A helical minibinder for a Planctomycetia metallopeptidase

The target is a metallopeptidase from Planctomycetia, or possibly one domain of it: MMILHELAHAYHDQVFGFEHPRIKAAYNRVAAEGIYDSVQRNNGKMERAYGMNNHKEYFAESSEAFFGTNDFYPFDHEQLKRHDPRMDRLLGELWRTAEP

The starting design is a minibinder of 81 residues: SSARERRERRQRREFEAAARAMAIFTEQAPSNKVGDQVVERLKRLVEKHRDDEDADLYKKEVKLFKKLVKEQKAARAAAAQ

This is the structural model for those sequences.
Amino acid sequence: MMILHELAHAYHDQVFGFEHPRIKAAYNRVAAEGIYDSVQRNNGKMERAYGMNNHKEYFAESSEAFFGTNDFYPFDHEQLKRHDPRMDRLLGELWRTAEP
Amino acid sequence: SSARERRERRQRREFEAAARAMAIFTEQAPSNKVGDQVVERLKRLVEKHRDDEDADLYKKEVKLFKKLVKEQKAARAAAAQ
Repeated sequence: MMILHELAHAYHDQVFGFEHPRIKAAYNRVAAEGIYDSVQRNNGKMERAYGMNNHKEYFAESSEAFFGTNDFYPFDHEQLKRHDPRMDRLLGELWRTAEP
Repeated sequence: SSARERRERRQRREFEAAARAMAIFTEQAPSNKVGDQVVERLKRLVEKHRDDEDADLYKKEVKLFKKLVKEQKAARAAAAQ
């Protein structure tokens, strides 16, 4: 999802700064746990998730699942909640989508 | 329906997701320049991917997103009155 991906990068940079410590810590944790080392891509193949390239891509790819559809599992919000519930909660905070 | 119709429906859903995220972004960052900055990044990506099978779809996405940016700027100006 090209538009949402680039919008998420801009949001990350402009609102928080790319070095936001909670996002970096979340990335480092899941990278160490290996939960994205082999996930299904939308072509059916098992691959390392693109979001594991760095913490910026992790934020952008996770945001694509949060709002829409990503090219790697978790593909959508419900799958994100199951696969990576800590990131799902963090994104709810960062995008301020929690109910008032 | 056809494979084309399925791609167009997926593209519309994805655009609507981007519109929801853009609305949040606009409220958190009051500068109107952010939408324009995203448009410029998208233009560079369209050029990078100009040889892809889906290059025309990327161009359509950028065009639709530019309309969204214009609409949100207009809505913001109206709300400020």

The site is largely helical. A stretch at the target's amino terminus presents nonpolar Met1, Met2, Ile3, Leu4, Leu7, Ala10, Tyr11 and Val15, interspersed with polar Glu6, His9, Asp13 and Gln14. Beside it lie Phe67, Trp95 and the loop residues Arg96 and Thr97. The binder's first helix spans both regions, its second runs along target Met2 to Leu7, and its third reaches Met2 and Ile3.

All structures and outcomes here are computed predictions, and none has been tested by experiment. Each variant is made from, and compared with, the best design so far, called the reference. Substituted residues belong to the binder, and the residues they contact belong to the target.

1. Ile24→Val shortens a first-helix side chain that rests against the target's Phe67 and Trp95. The modelled interaction gets weaker. Valine keeps Trp95 and picks up Tyr11 but no longer reaches Phe67, which suggests that isoleucine's extra carbon helps it span the two rings.

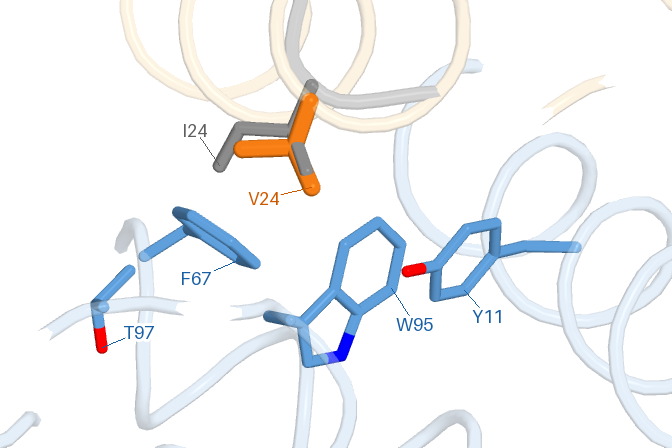
Ile24→Val near target Tyr11, Phe67 and Trp95, with the old side chain gray, the new one orange and the target's residues blue. Dashes in these pictures mark polar contacts in a single prediction; some don't hold up in repeat predictions, and the text doesn't count them.

2. Gln28→Met replaces a first-helix amide that touches the target's Tyr11 and hydrogen-bonds to Arg96. The substitution is predicted to be tolerated, with no clear gain, and the reference stays. Methionine retains both neighbors and adds Val15, so extra nonpolar contact may offset the lost hydrogen bond.

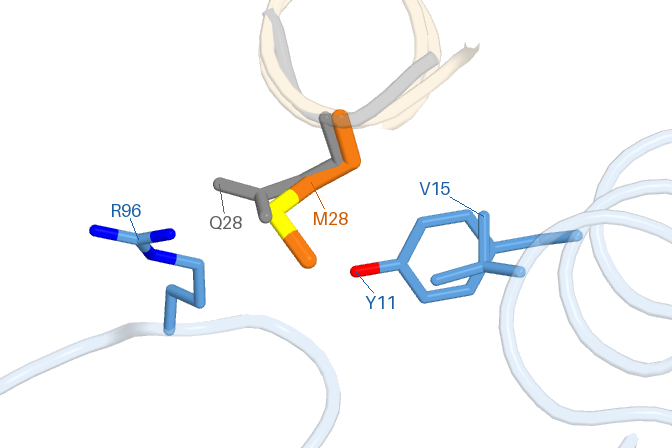
Gln28→Met beside target Tyr11, Val15 and Arg96.

3. Lys33→Arg + Val38→Thr alters the second helix, where Lys33 has no lasting target contact and Val38 meets Leu7. The pair is computed to be favorable and becomes the reference. Arg33 hydrogen-bonds to target Gln14, while Thr38 touches Glu6 as well as Leu7. Nearby, binder Val34 gains target Ala10 and Tyr11. Threonine has valine's shape with a hydroxyl, which may suit a boundary between acidic and nonpolar surface, but this variant alone cannot divide the credit.

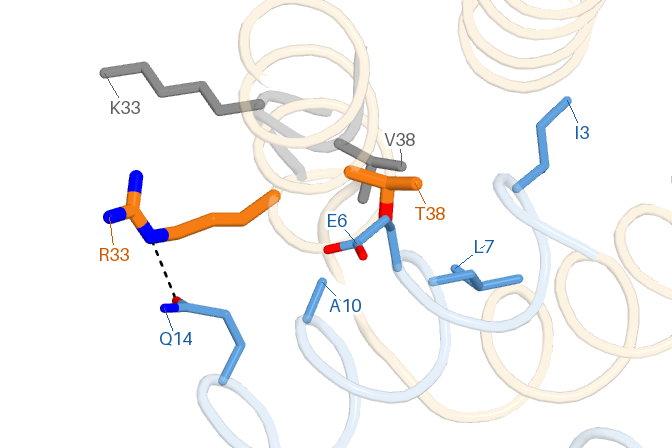
Lys33→Arg + Val38→Thr with target Glu6, Leu7, Ala10 and Gln14.

4. Gln28→Met is now made in the new reference, where the glutamine simply lies against target Arg96. By the model, this variant is less likely to bind. Methionine also touches Arg96, without the Tyr11 and Val15 contacts it made earlier. It may be giving up a polar group for nothing in return, a reminder that a substitution's effect can depend on the rest of the design.

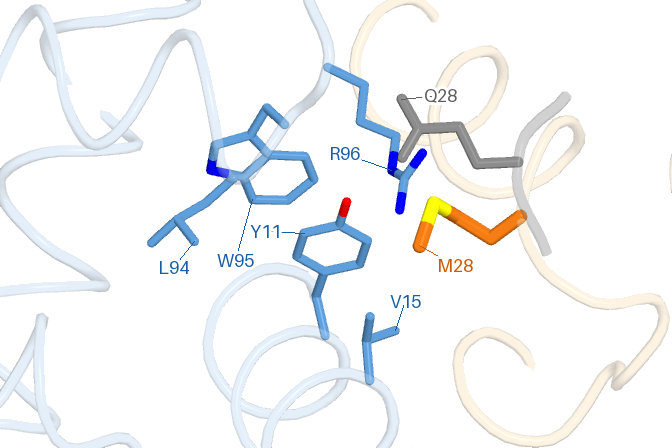
Gln28→Met with target Tyr11, Val15, Trp95 and Arg96.

5. Phe65→Leu removes a third-helix ring that contacts the target's Ile3. This is predicted to be severely damaging. The model can no longer place the binder with confidence, so no new contacts can be described. The large ring may both cover Ile3 and brace the binder's helices in a way that leucine cannot.

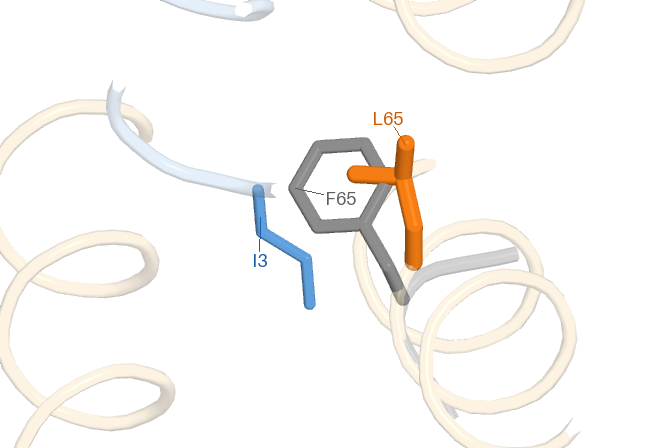
Phe65→Leu next to target Ile3.

6. Ile24→Glu + Leu42→Val changes two nonpolar contacts. Ile24 lies against target Phe67, Trp95 and Thr97, and Leu42, in the second helix, against Met2, Ile3 and Glu6. The pair is expected to reduce affinity sharply, and no reliable bound arrangement emerges. A carboxylate is costly to bury against aromatic rings, and valine has less reach than leucine; either or both could be responsible.

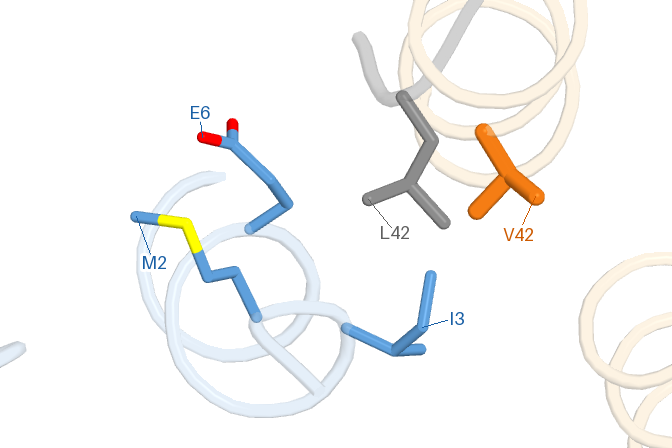
Leu42→Val with target Met2, Ile3 and Glu6.

7. Ala18→Glu + Val62→Ser adds polarity to the first and third helices. Ala18 sits against the target's Ile3 and Leu4, whereas Val62 only grazes Met2. The result is computed to be unfavorable. Glu18 keeps the same neighbors, Ser62 has no consistent contact, and the binder shifts, losing the hydrogen bond to target Gln14. A charge on this nonpolar patch is a plausible cause, though the serine may contribute.

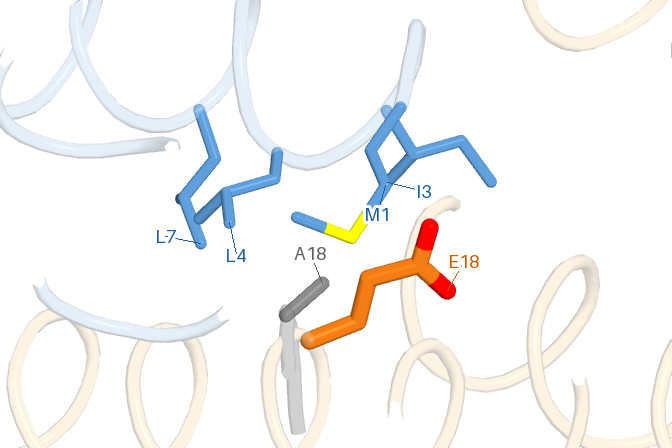
Ala18→Glu among target Met1, Ile3, Leu4 and Leu7.

8. Arg33→Lys restores the original residue in place of the arginine that hydrogen-bonds to target Gln14. Predicted binding is essentially unchanged, and the reference keeps arginine. Lysine merely brushes Gln14, so the hydrogen bond appears dispensable. Because this variant differs from the start only by Thr38, it points to the threonine as the main source of the gain in variant 3.

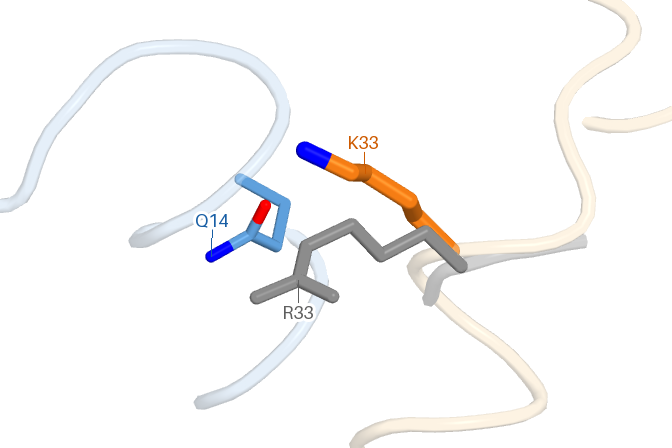
Arg33→Lys near target Gln14.

9. Thr38→Pro replaces the second-helix residue that touches the target's Glu6 and Leu7. The modelled interaction weakens. Proline keeps Leu7 but trades Glu6 for Ala10, and binder Val34 loses target Ala10 and Tyr11. Lacking both a hydroxyl and a backbone amide hydrogen, proline probably suits this polar boundary less well and may distort the helix.

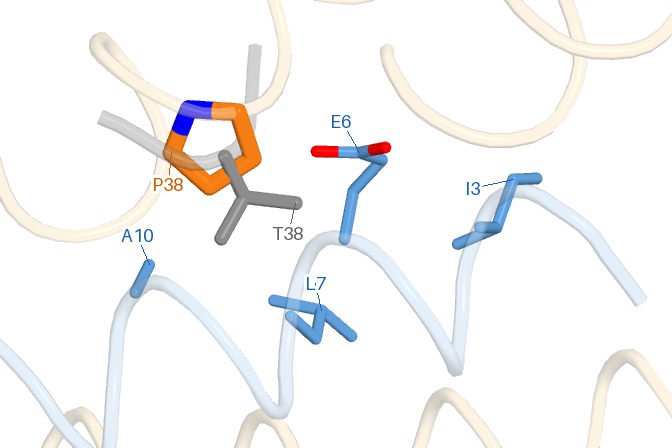
Thr38→Pro with target Glu6, Leu7 and Ala10.

10. Gln37→Glu puts a charge on a second-helix residue that contacts target Ala10 and Gln14 and hydrogen-bonds to Asp13. The change is computed to be neutral, and the reference stands. Glutamate still touches Ala10, although it loses the other interactions and brings a like charge close to Asp13. Its near-identical length and shape may matter more here than its charge.

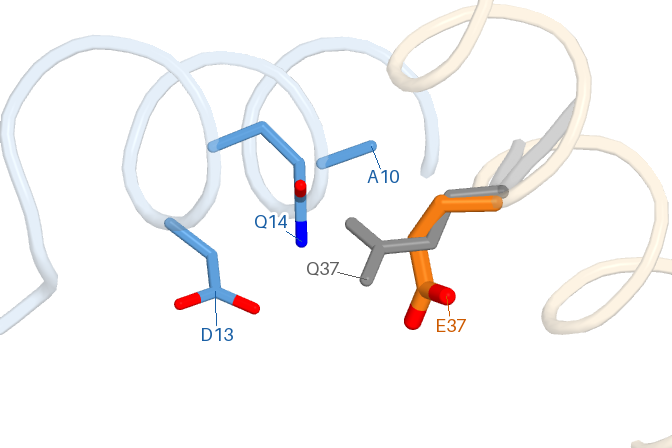
Gln37→Glu facing target Ala10, Asp13 and Gln14.

11. Arg20→Leu removes a first-helix hydrogen bond to the backbone of target Phe67. By the model, the variant is about as likely to bind as the reference, and it is not carried forward. Leucine leans against Phe67 instead, and binder Phe25 gains target Trp95. Nonpolar contact seems an even exchange for the hydrogen bond.

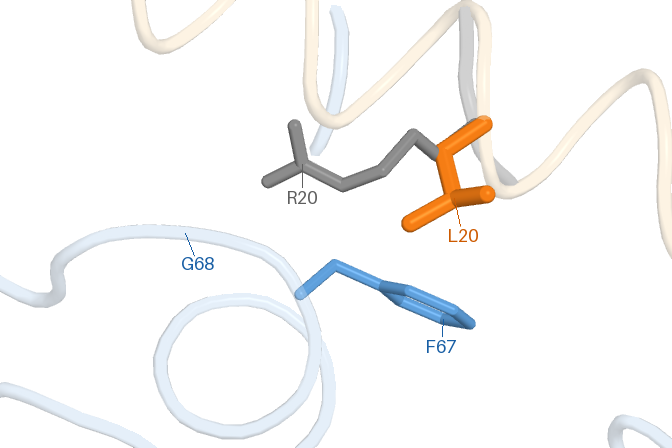
Arg20→Leu beside target Phe67 and Gly68.

12. Arg41→Thr shortens a second-helix residue that forms a salt bridge with the target's Glu6 and also touches His9. The substitution is predicted to be damaging. Threonine still meets Glu6 but cannot pair with its charge and no longer reaches His9, while binder Arg33 and Gln37 lose interactions with target Gln14. The salt bridge probably helps hold this helix in place.

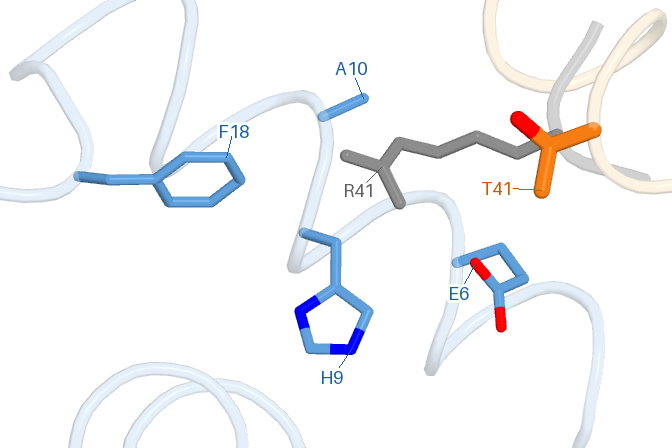
Arg41→Thr with target Glu6, His9 and Ala10.

13. Val34→Tyr enlarges a second-helix side chain nestled among target Ala10, Tyr11 and Gln14. Affinity is expected to fall. Tyrosine contacts Leu7 and Gln14, with a backbone hydrogen bond to the latter, but gives up Ala10 and Tyr11, and binder Thr38 loses target Leu7. The ring seems too bulky for the space, unsettling more than the new bond repays.

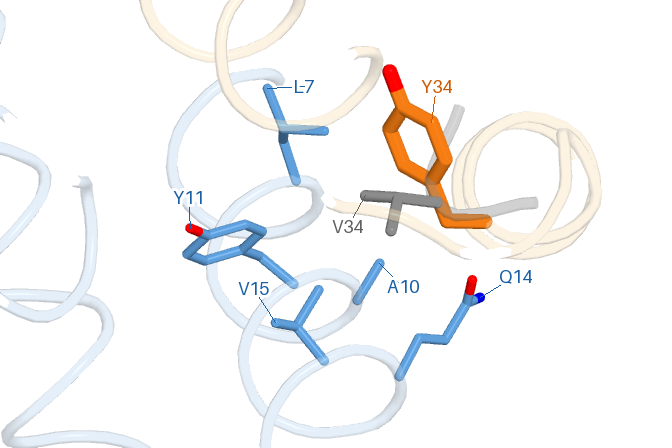
Val34→Tyr among target Leu7, Ala10, Tyr11 and Gln14.

14. Glu16→Arg reverses the charge of a first-helix residue that makes no sustained contact with the target. The modelled interaction gets stronger, and this variant becomes the reference. Arginine makes no such contact either, although binder Ile24, Phe25 and Pro30 gain target Arg96, Trp95 and Val15, respectively. Direct contacts do not explain the result; an effect on the helix or on overall charge is possible.

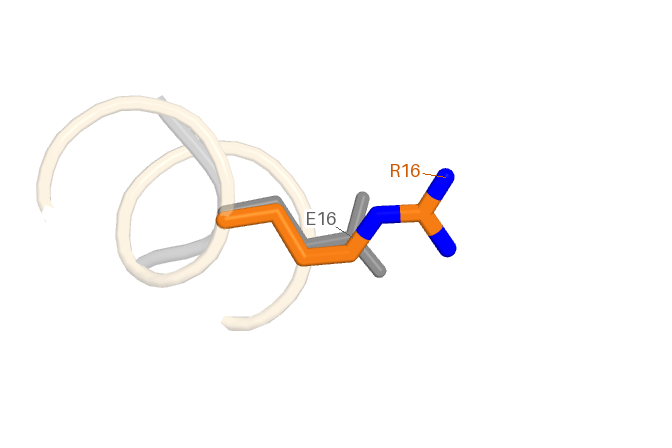
Glu16→Arg, with no target residue close enough to be drawn.

15. Phe25→His puts a smaller, polar ring in place of a first-helix phenyl group that contacts the target's Leu7, Tyr11 and Trp95. This is computed to be highly unfavorable. Histidine keeps Tyr11 but otherwise meets Val15 and Arg96, and the binder shifts, with its Ala18 leaving target Ile3 and Leu4. Phenylalanine appears to be a hydrophobic anchor that sets the position of the helix.

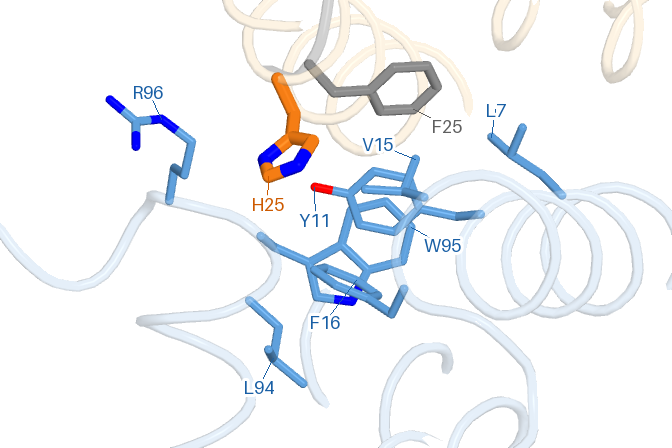
Phe25→His with target Leu7, Tyr11, Val15, Trp95 and Arg96.

16. Gln37→Arg introduces a longer, positive side chain where glutamine touches target Ala10 and Gln14 and hydrogen-bonds to Asp13. The model finds this variant less likely to bind. Arginine forms a salt bridge with Asp13 but abandons Ala10 and Gln14, and binder Phe25 loses target Trp95. Since glutamate was tolerated in the previous reference, fit against Ala10 seems to count for more than complementary charge.

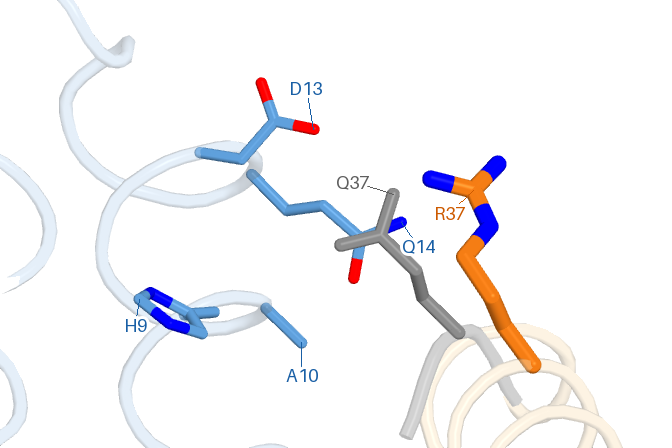
Gln37→Arg near target Ala10, Asp13 and Gln14.

17. Met22→Val puts a short, branched residue in place of a first-helix methionine that lies against target Leu7. The modelled interaction becomes much weaker. Valine scarcely reaches Leu7, and binder Ala18 and Phe25 lose target Leu4 and Trp95, respectively. Hydrophobic character is evidently not enough: methionine's length is probably needed, and valine's lower helix propensity may add to the cost.

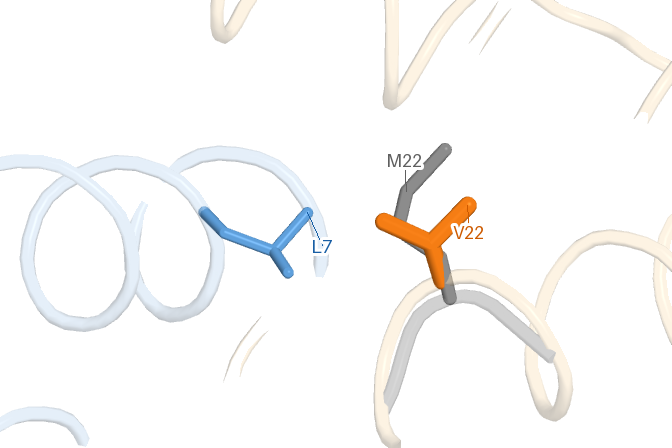
Met22→Val next to target Leu7.

18. Gln37→Asn keeps the amide but removes a methylene from the side chain that contacts the target's Ala10, Asp13 and Gln14. A large drop in affinity is expected. Asparagine makes only glancing contact with Gln14 and loses both Ala10 and the hydrogen bond to Asp13. Of the residues tried here, only glutamine and glutamate keep Ala10, again suggesting that length is what matters.

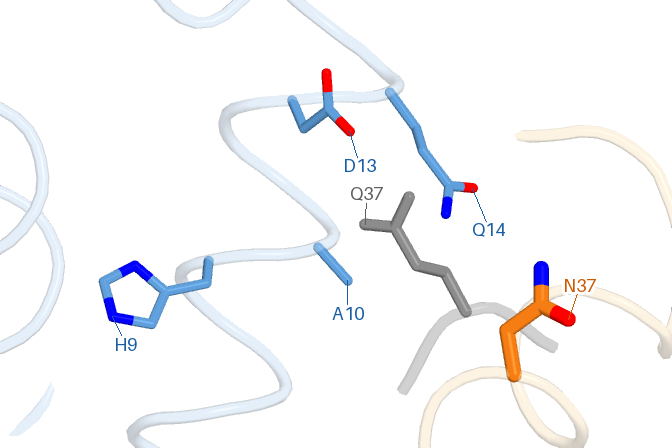
Gln37→Asn facing target Ala10, Asp13 and Gln14.

19. Ala18→Thr modestly enlarges the first-helix residue that sits against target Ile3 and Leu4. The substitution is predicted to be highly advantageous and is carried forward. Threonine keeps both neighbors; binder Arg20 now rests on target Phe67, and binder Phe25 and Arg41 reach target Ala10, while some contacts with Trp95, Arg96 and Thr97 are lost. A small, uncharged branch may fill the space better than alanine without burying a charge, though the contacts alone do not explain so large a gain.

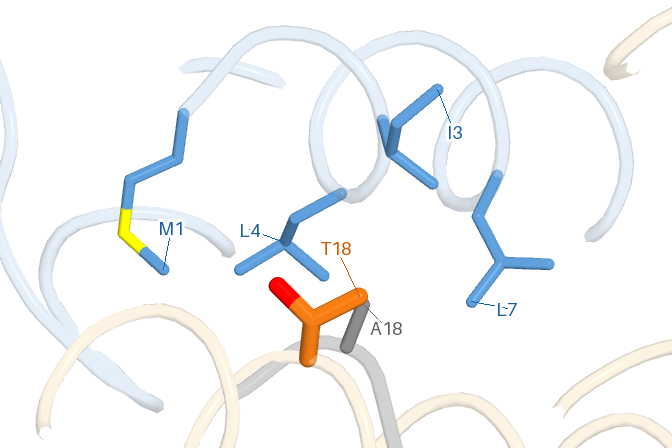
Ala18→Thr among target Met1, Ile3, Leu4 and Leu7.

Variant 19 is the best design overall. It carries Glu16→Arg + Ala18→Thr + Lys33→Arg + Val38→Thr, has a confidently modelled interface and is, by the model, far more likely to bind than the starting design.

Its sequence is: SSARERRERRQRREFRATARAMAIFTEQAPSNRVGDQTVERLKRLVEKHRDDEDADLYKKEVKLFKKLVKEQKAARAAAAQ

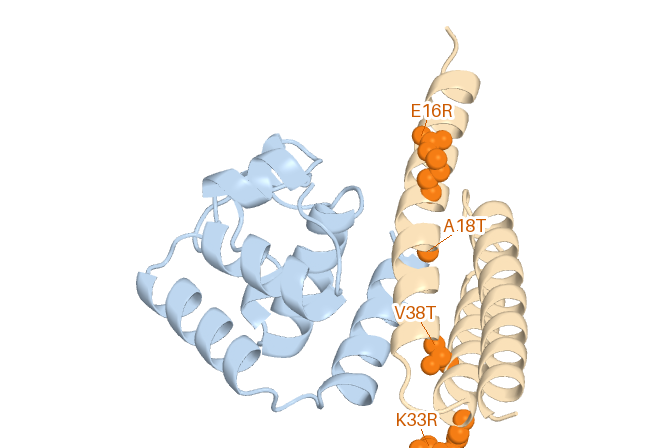
The whole final complex, with the target pale blue, the binder pale orange and the side chains that differ from the start as orange spheres.

The predictions favor a binder that covers this target's nonpolar surface with closely fitted side chains. Binder Met22 and Phe25 supply reach and a hydrophobic ring at target Leu7 and Tyr11, and Ile24 spans target Phe67 and Trp95. Binder Phe65, which meets target Ile3 at the start and Leu7 in the final model, does far better than leucine. Against target Ile3 and Leu4, small, uncharged threonine is preferred at binder position 18. Binder Leu42 also covers Ile3, though its role is not tested alone.

Along the polar edge, the predictions favor binder Arg41 paired with target Glu6, threonine at 38, a compact residue at 34 and a side chain of glutamine's length at 37. Binder positions 20 and 33 are more forgiving, glutamine is the safer choice at 28, and arginine is preferred to glutamate at 16, away from the target. The predictions disfavor shortened or more polar anchors, proline at 38, bulk at 34 and, less certainly, acidic residues at 18 and 24. A new hydrogen bond or salt bridge is not expected to help when it comes at the cost of close packing.